# Substitutions in a helical minibinder against Basic membrane protein A

A surface that mixes charged groups, exposed backbone and nonpolar side chains poses a chemical problem: a binder must cover the nonpolar patches while supplying partners for the polar groups it removes from water. The modelled site on Basic membrane protein A from Bacillota was such a surface, spread over helices, loops and strands. All structures and outcomes described here came from computation, not from measurement.

Target sequence: MKNRMRLAAAALALSMAGFGLTGCSGQAKETEAKTEAADKQAGSAQTGDTQEKGDQADDGQAKEGQTADGKTYKVALCLSGAANDMGWCQSAYDGLKLLEADYGCEVTYTENLTPDDIEAAFADYAASGYDVVIGHGYEFGDPAVDVAEQYPDTKFIVTEGEVSADNVASYVSKCEEGGYIMGMLAAGMSESGKVGFIGPIQGASLVKIMNGFEDGAKEVNPDIQVQTAWTGSFTDTALGKEAAQAMIDNGADVIGHCANESGTGAINAAKEAKVYATGDSYDQNDLAPDTILSSSVYHIPHVIEVAFKTVADGTFEGGIYQLGMADGAVSVAPYHNLDSAVPDELKQKISDKIAAIESGEFEVPCDTKPRA

Starting minibinder, 72 residues: SYLQEVQSRAQMTGSEREAWKSGDPQKRLEALLRRYARLLELREDADPEVRRYLDVLLDQSEENIEEIEAEI

Structure prediction before any mutation:
Amino acid sequence: MKNRMRLAAAALALSMAGFGLTGCSGQAKETEAKTEAADKQAGSAQTGDTQEKGDQADDGQAKEGQTADGKTYKVALCLSGAANDMGWCQSAYDGLKLLEADYGCEVTYTENLTPDDIEAAFADYAASGYDVVIGHGYEFGDPAVDVAEQYPDTKFIVTEGEVSADNVASYVSKCEEGGYIMGMLAAGMSESGKVGFIGPIQGASLVKIMNGFEDGAKEVNPDIQVQTAWTGSFTDTALGKEAAQAMIDNGADVIGHCANESGTGAINAAKEAKVYATGDSYDQNDLAPDTILSSSVYHIPHVIEVAFKTVADGTFEGGIYQLGMADGAVSVAPYHNLDSAVPDELKQKISDKIAAIESGEFEVPCDTKPRA
Amino acid sequence: SYLQEVQSRAQMTGSEREAWKSGDPQKRLEALLRRYARLLELREDADPEVRRYLDVLLDQSEENIEEIEAEI
Repeated sequence: MKNRMRLAAAALALSMAGFGLTGCSGQAKETEAKTEAADKQAGSAQTGDTQEKGDQADDGQAKEGQTADGKTYKVALCLSGAANDMGWCQSAYDGLKLLEADYGCEVTYTENLTPDDIEAAFADYAASGYDVVIGHGYEFGDPAVDVAEQYPDTKFIVTEGEVSADNVASYVSKCEEGGYIMGMLAAGMSESGKVGFIGPIQGASLVKIMNGFEDGAKEVNPDIQVQTAWTGSFTDTALGKEAAQAMIDNGADVIGHCANESGTGAINAAKEAKVYATGDSYDQNDLAPDTILSSSVYHIPHVIEVAFKTVADGTFEGGIYQLGMADGAVSVAPYHNLDSAVPDELKQKISDKIAAIESGEFEVPCDTKPRA
Repeated sequence: SYLQEVQSRAQMTGSEREAWKSGDPQKRLEALLRRYARLLELREDADPEVRRYLDVLLDQSEENIEEIEAEI
């Protein structure tokens, strides 16, 4: 079965040659070098002695991927959608499986939970002796707090939650940092002095991204005009296309978004009009390689591993934690084939700003209030 | 960082996600196989930590491929 899949994948790559291979080869070289260096430094406690077979692993780094107390943790993941949706829920499922691979966790999950079922699912896992229960999305927050009182020995982790208790920790991605950098890029590339940003709905988690984009654009060009629109949909590509076309008709020559599939409609409008765009959530360059300058990238598997590491290290505390570029939760995609189109001075400003965000020298405002 | 870059490249691309959302089992299979080939390429020279992550994704991708093939 695996050999057949490897043969089929190789045959498909050969027949589809060009666009997929270019993206893969460009990133692999840099990624390998940094991870190798970080891994070796993280394991600096190595002593050179070898113990039993398990301790003779590659580098003798006994602390890597293990818990401080040597315990095998039971971890459950609760999802409102399909684990294989290839997006939001998939990213959390990948994080769960990473816990299994790195820490030897005993993992399970429940998918397609309705709001009415969340509290019961949490309680069932806690009563069954699970050490950690993860709710992926803000809708898991209140149920986690409600259940947590009855199960003080269970640790609850909520991604994008706005709640906490002694045994409940919420982890929120600083997506406004990605918006800020896309705003700098958009303003720096704009010849008209007008850019656009398209969001789906006016939720706090989305408003902060749009405001971040506006702030970043104004850092590069204080006179920039930022046009904004809310499509009312995460999924309707026609609404995103219509909103972007209206902005382009009004002179916008770079279009950003945070609107999922509605945002890919906006990208299509930018492509057809031969203006630039910025992407969101994942590296979107291959949707329009001559249009998409860069993308904000969110790393949910890493957020889940950062959260679980506090349990593994015995440092878990309830609270609301914000994770950004400094924490590896948010990053900026390569420019790809548009690298030569982005001025070196603009690339340097962006690189310096990312470094300042990562060091804490610069804090992107988290502004959740609509401005327009 | 290196791990974030691998995580980004290991995800489905935009065109692969469009194929997945189409609901067409044949297009879904092609997207899964294209990603699977990219995961194998990323794994080839990966450090142990990155290799463990990629092996998790490869195993899951194989299960998804088997499920889609059963639909065809």

The binder had four helices. Helix 1 lay beside target H299, while helix 2 and the loop before it met target M86, E261, Y282 and D286. Helix 3 rested against the target's N-terminal helix, and helix 4 reached both that segment and the target helix bearing Q90, Y93 and K97. Each trial altered the parent sequence, meaning the best design so far, and was compared with it.

## Trial 1: Y2→N and R9→I

With Y2→N and R9→I, the design ranked about level with the parent sequence. Neither helix 1 residue had held a steady contact. In a shifted pose, binder N2 touched target D39, while I9 found no lasting partner. The substitutions were not kept.

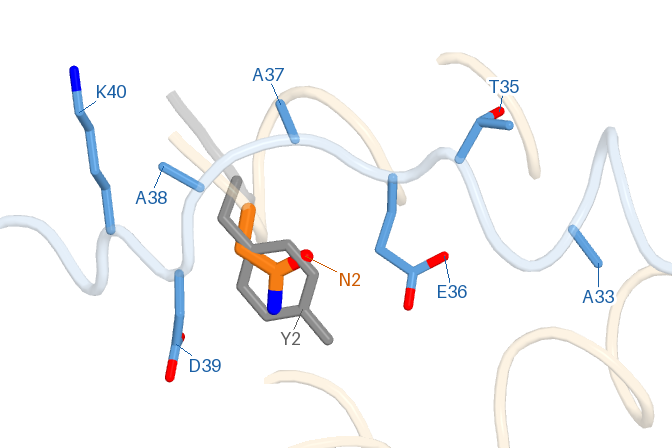
Binder Y2→N near target E36, D39 and K40, with the old side chain gray, the new one orange and target residues blue. Only one of the repeated predictions is pictured each time, with dashes for its possible hydrogen bonds; the description keeps to bonds found in a majority of the models.

## Trial 2: D45→F

D45→F left predicted affinity essentially unchanged and was not retained. Although the pose moved, neither the aspartate nor the phenylalanine engaged the target consistently. The ring presumably had no nonpolar surface to cover from this position in helix 3.

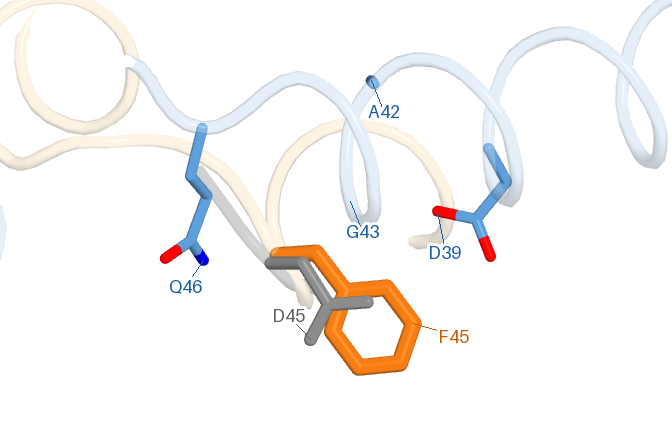
Binder D45→F near target D39, A42 and Q46, with the old binder laid onto the new pose.

## Trial 3: Q4→Y and R17→I

Predicted affinity decreased sharply with Q4→Y and R17→I. Binder Y4 lay against target H299 and G328, as the glutamine had. Binder I17 still touched target Y282, but its hydrocarbon side chain could not replace the arginine's hydrogen bond to the backbone of target M86. Elsewhere, binder N64 gained contact with target M86, and binder L33 lost target L12.

The missing hydrogen bond was a plausible cause, although neither substitution was tested alone. Both were discarded.

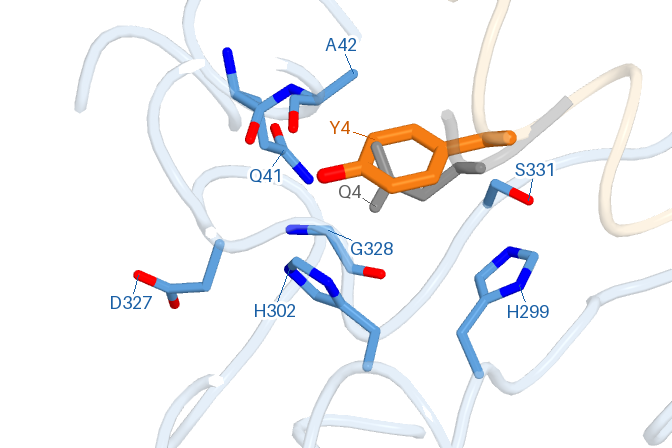
Binder Q4→Y beside target H299, H302 and G328.

## Trial 4: R9→T and E69→D

The pair R9→T and E69→D made no clear difference to the ranking and was not kept. Binder position 9 again lacked a steady partner. The pose shifted, and aspartate, a methylene shorter than glutamate, did not maintain the salt bridge from binder position 69 to target R4. That ion pair therefore appeared dispensable.

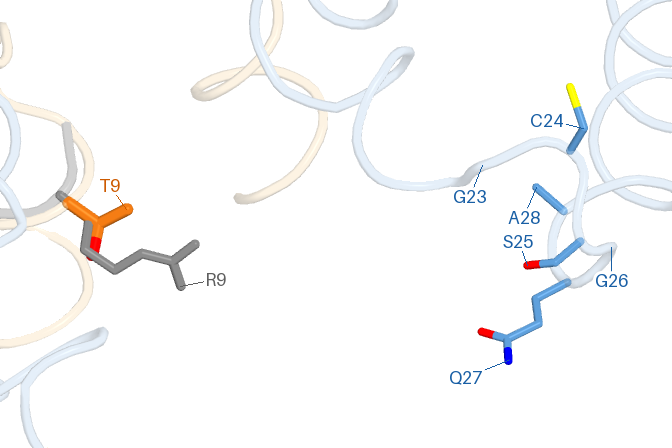
Binder R9→T near target C24, S25 and Q27.

## Trial 5: Q60→H

After Q60→H, the modelled interaction was about as strong as before. The glutamine had hydrogen-bonded to target Q90 and leaned on target Y93; histidine touched both without the hydrogen bond. The pose also moved, separating binder L33 from target A9. The bond to Q90 seemed not to be essential, and the parent sequence stood.

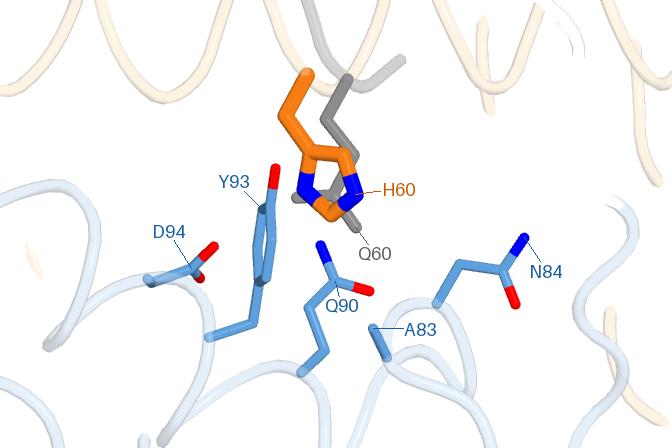
Binder Q60→H beside target Q90, Y93 and D94.

## Trial 6: T13→K and G14→Y

The variant carrying T13→K and G14→Y ranked far lower and was dropped. In the parent sequence, binder T13 and the backbone of G14 had hydrogen-bonded to target D286. Such an arrangement suits a carboxylate, because the start of a helix exposes backbone NH groups.

The variant could not be placed reliably on the target, so its contacts were unknown. The larger side chains may have disrupted the close approach to D286, but their effects could not be separated.

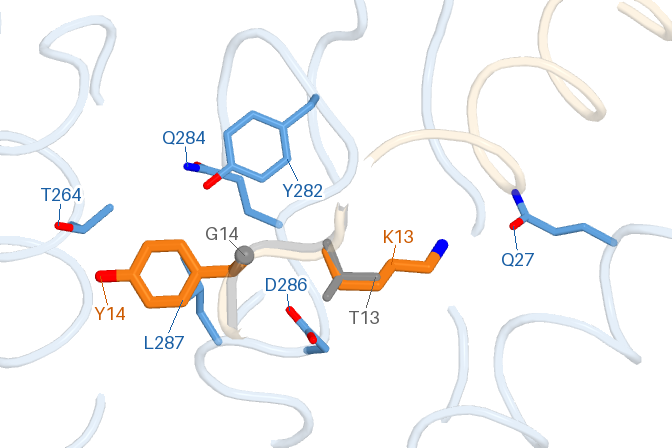
Binder T13→K and G14→Y near target Y282, D286 and L287, with the variant laid onto the earlier design's pose.

## Trial 7: R52→E

Reversing a charge with R52→E had little effect on predicted affinity. The arginine's salt bridges to target E64 and D102 gave way to a glutamate contact with target A101. In the altered pose, binder L3, Q7 and Y53 reached target L98, P301 and K97, respectively. Either these contacts compensated or the salt bridges had contributed little. The parent sequence kept R52.

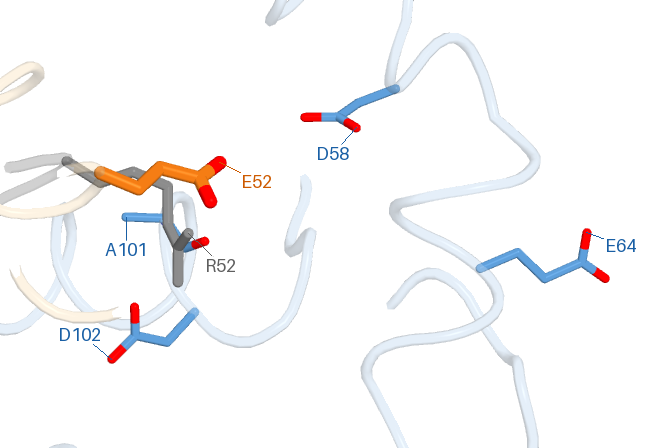
Binder R52→E near target E64, A101 and D102.

## Trial 8: W20→Y

The modelled interaction got stronger with W20→Y. Tryptophan at this helix 2 position had rested on target M86. Tyrosine preserved that contact, touched target D85 and hydrogen-bonded to the backbone of target N84. A smaller ring tipped with a hydroxyl probably suited a loop offering both a methionine and exposed peptide groups.

The pose adjusted as well. Binder L3 met target L98, and binder Q4 reached target H302 while exchanging its packing against target G328 for a hydrogen bond to that residue's backbone. Binder R52 lost its salt bridge to target D102. This variant became the parent sequence.

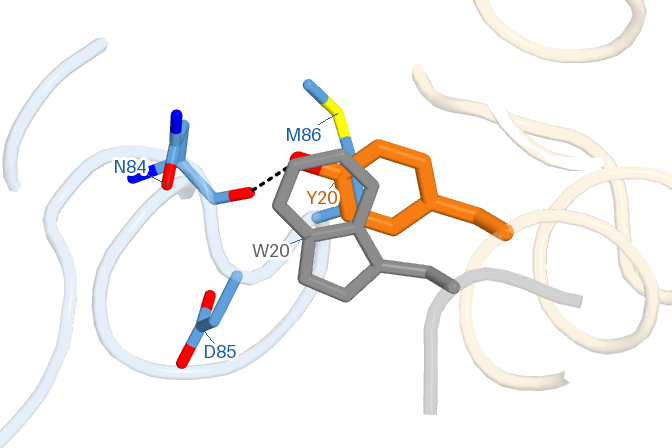
Binder W20→Y beside target N84, D85 and M86.

## Trial 9: L3→F

L3→F gave a much lower predicted affinity. The leucine had touched target L98, whereas phenylalanine made no stable contact. As the pose changed, binder Q4, Q7 and Y20 lost target H302, P301 and D85, respectively, although Q4 regained its packing against target G328 and binder R52 its salt bridge to target D102. The rigid ring may have fitted poorly where leucine had sat. The substitution was rejected.

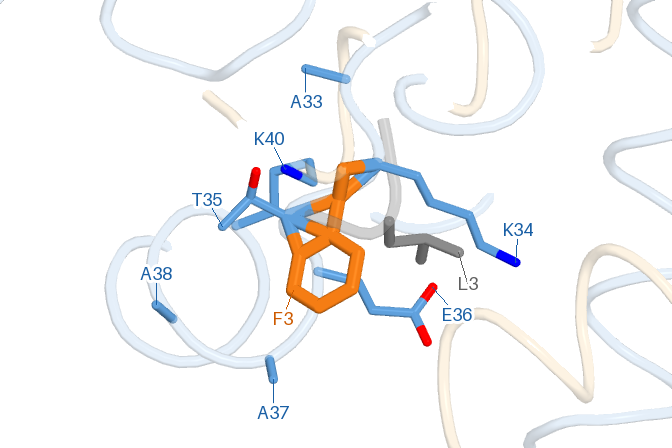
Binder L3→F near target K34, A37 and K40.

## Trial 10: L33→F and R52→H

Together, L33→F and R52→H made the modelled interaction much weaker. Binder L33 had nestled against target A8, A9 and L12; phenylalanine kept A8 and L12 but traded A9 for target M5. Binder H52 retained the arginine's hydrogen bond to the backbone of target A101 and also bonded to target D102.

In the shifted pose, binder L3, Q4 and Q7 lost target L98, H302 and P301, respectively. Extra bulk at position 33 might have displaced the binder, but the local contacts did not explain so large a decline, and the histidine could not be excluded as a cause. Neither substitution was kept.

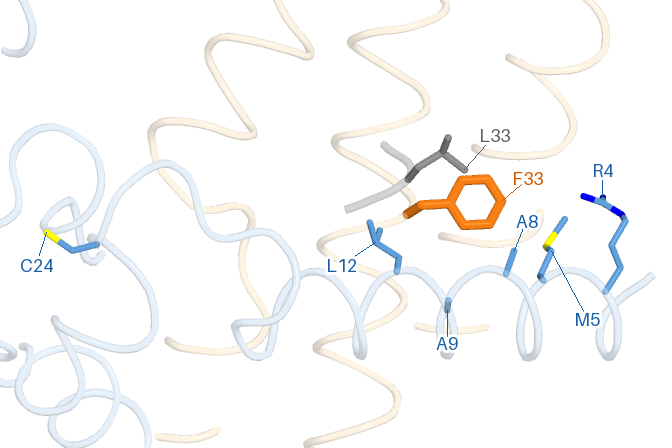
Binder L33→F beside target M5, A8, A9 and L12.

## Trial 11: S8→T and Q60→V

Predicted affinity increased with S8→T and Q60→V. Binder S8 had only grazed target V297 and H299, whereas threonine, with its extra methyl group, settled against V297. Binder V60 gave up the hydrogen bond to target Q90 and lay against target Y93 and K97, whose ring and methylene chain offer nonpolar surface.

With the accompanying change in pose, binder Q11 hydrogen-bonded to the backbone of target Y298, and binder L32 and V56 met target M86 and L98, respectively. Binder L3 lost target L98, and binder Q4 lost target H299 and H302. Better nonpolar packing was a reasonable explanation, though neither substitution could be credited alone. Both joined Y20 in the parent sequence.

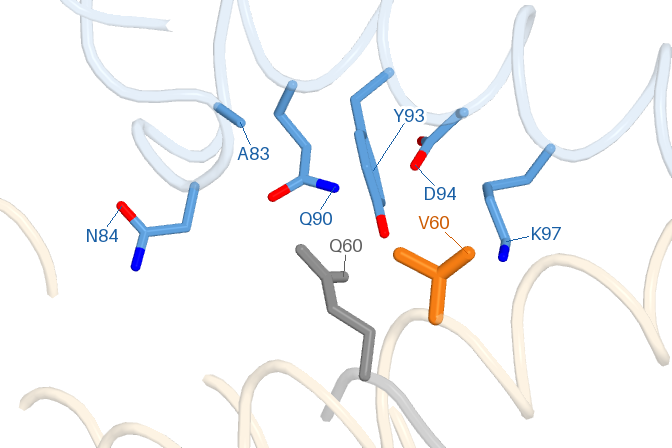
Binder Q60→V beside target Q90, Y93 and K97.

## Trial 12: I65→L

The I65→L variant ranked alongside the parent sequence and was not adopted. Both isomers contacted target M5, suggesting that this contact tolerated either branching pattern. Binder E30 lost target L12 without evident cost.

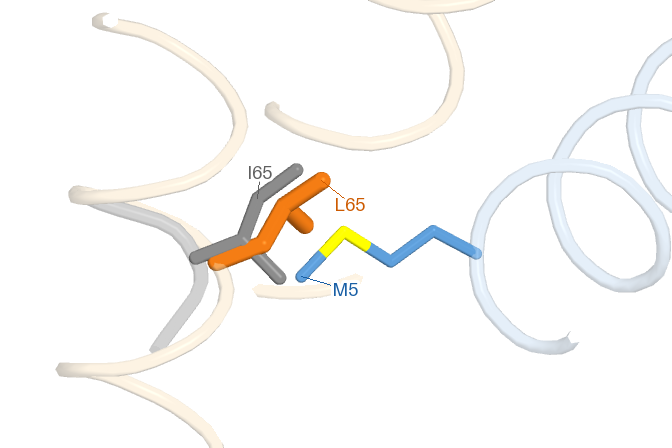
Binder I65→L beside target M5.

## Trial 13: T8→S and R43→Y

Predicted affinity stayed about the same with T8→S and R43→Y. Binder S8 only brushed target D283, V297 and H299, and Y43 skimmed target K40 where arginine had lacked a steady partner. Helix 3 changed its footing, leaving target M5, A8 and L12 contacts for new ones with target L7, A10 and L14. The result hinted that V60 mattered more than T8 in trial 11, but R43→Y confounded the comparison. The parent sequence was retained.

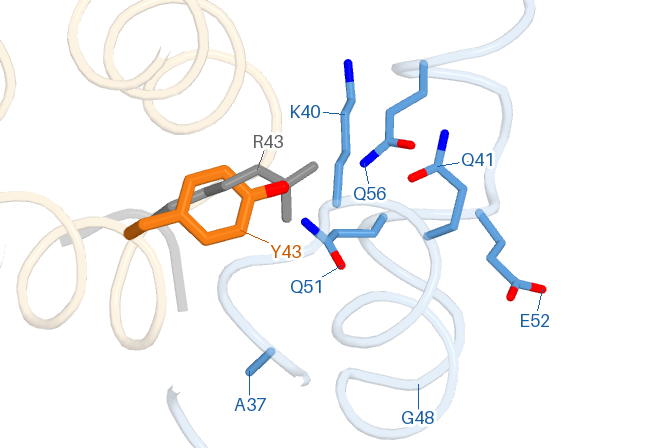
Binder R43→Y near target A37, K40 and Q41.

## The final design

The best design was that of trial 11, carrying S8→T, W20→Y and Q60→V. It ranked far higher than the starting design, and its interface was predicted with confidence.

Final sequence: SYLQEVQTRAQMTGSEREAYKSGDPQKRLEALLRRYARLLELREDADPEVRRYLDVLLDVSEENIEEIEAEI

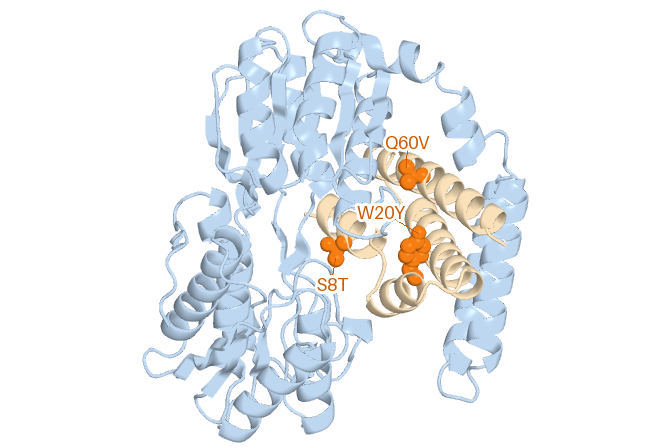
The final complex, with the target pale blue, the binder pale orange and the side chains from S8→T, W20→Y and Q60→V as orange spheres.

## What the target wants from a binder

Around helix 2, the predictions favored precise polar contacts. Binder T13, G14 and S15 gathered around target D286, R17 bonded to the backbone of target M86, and K21 paired with target E261. Tyrosine at binder position 20, the only substitution to raise the ranking alone, supplied both a ring and a hydrogen bond to the target's N84–M86 loop.

Elsewhere, the predictions favored modestly sized side chains with nonpolar surface: binder L33 against target A8, A9 and L12, and the combination of V60 against target Y93 and K97 with T8 against target V297. The changes tried at binder positions 2, 9, 43, 45, 65 and 69 made little difference. The predictions argued against phenylalanine at position 3 and, less certainly because the substitutions came in pairs, against bulky residues at 13 and 14, phenylalanine at 33 and loss of the hydrogen-bond donor at 17.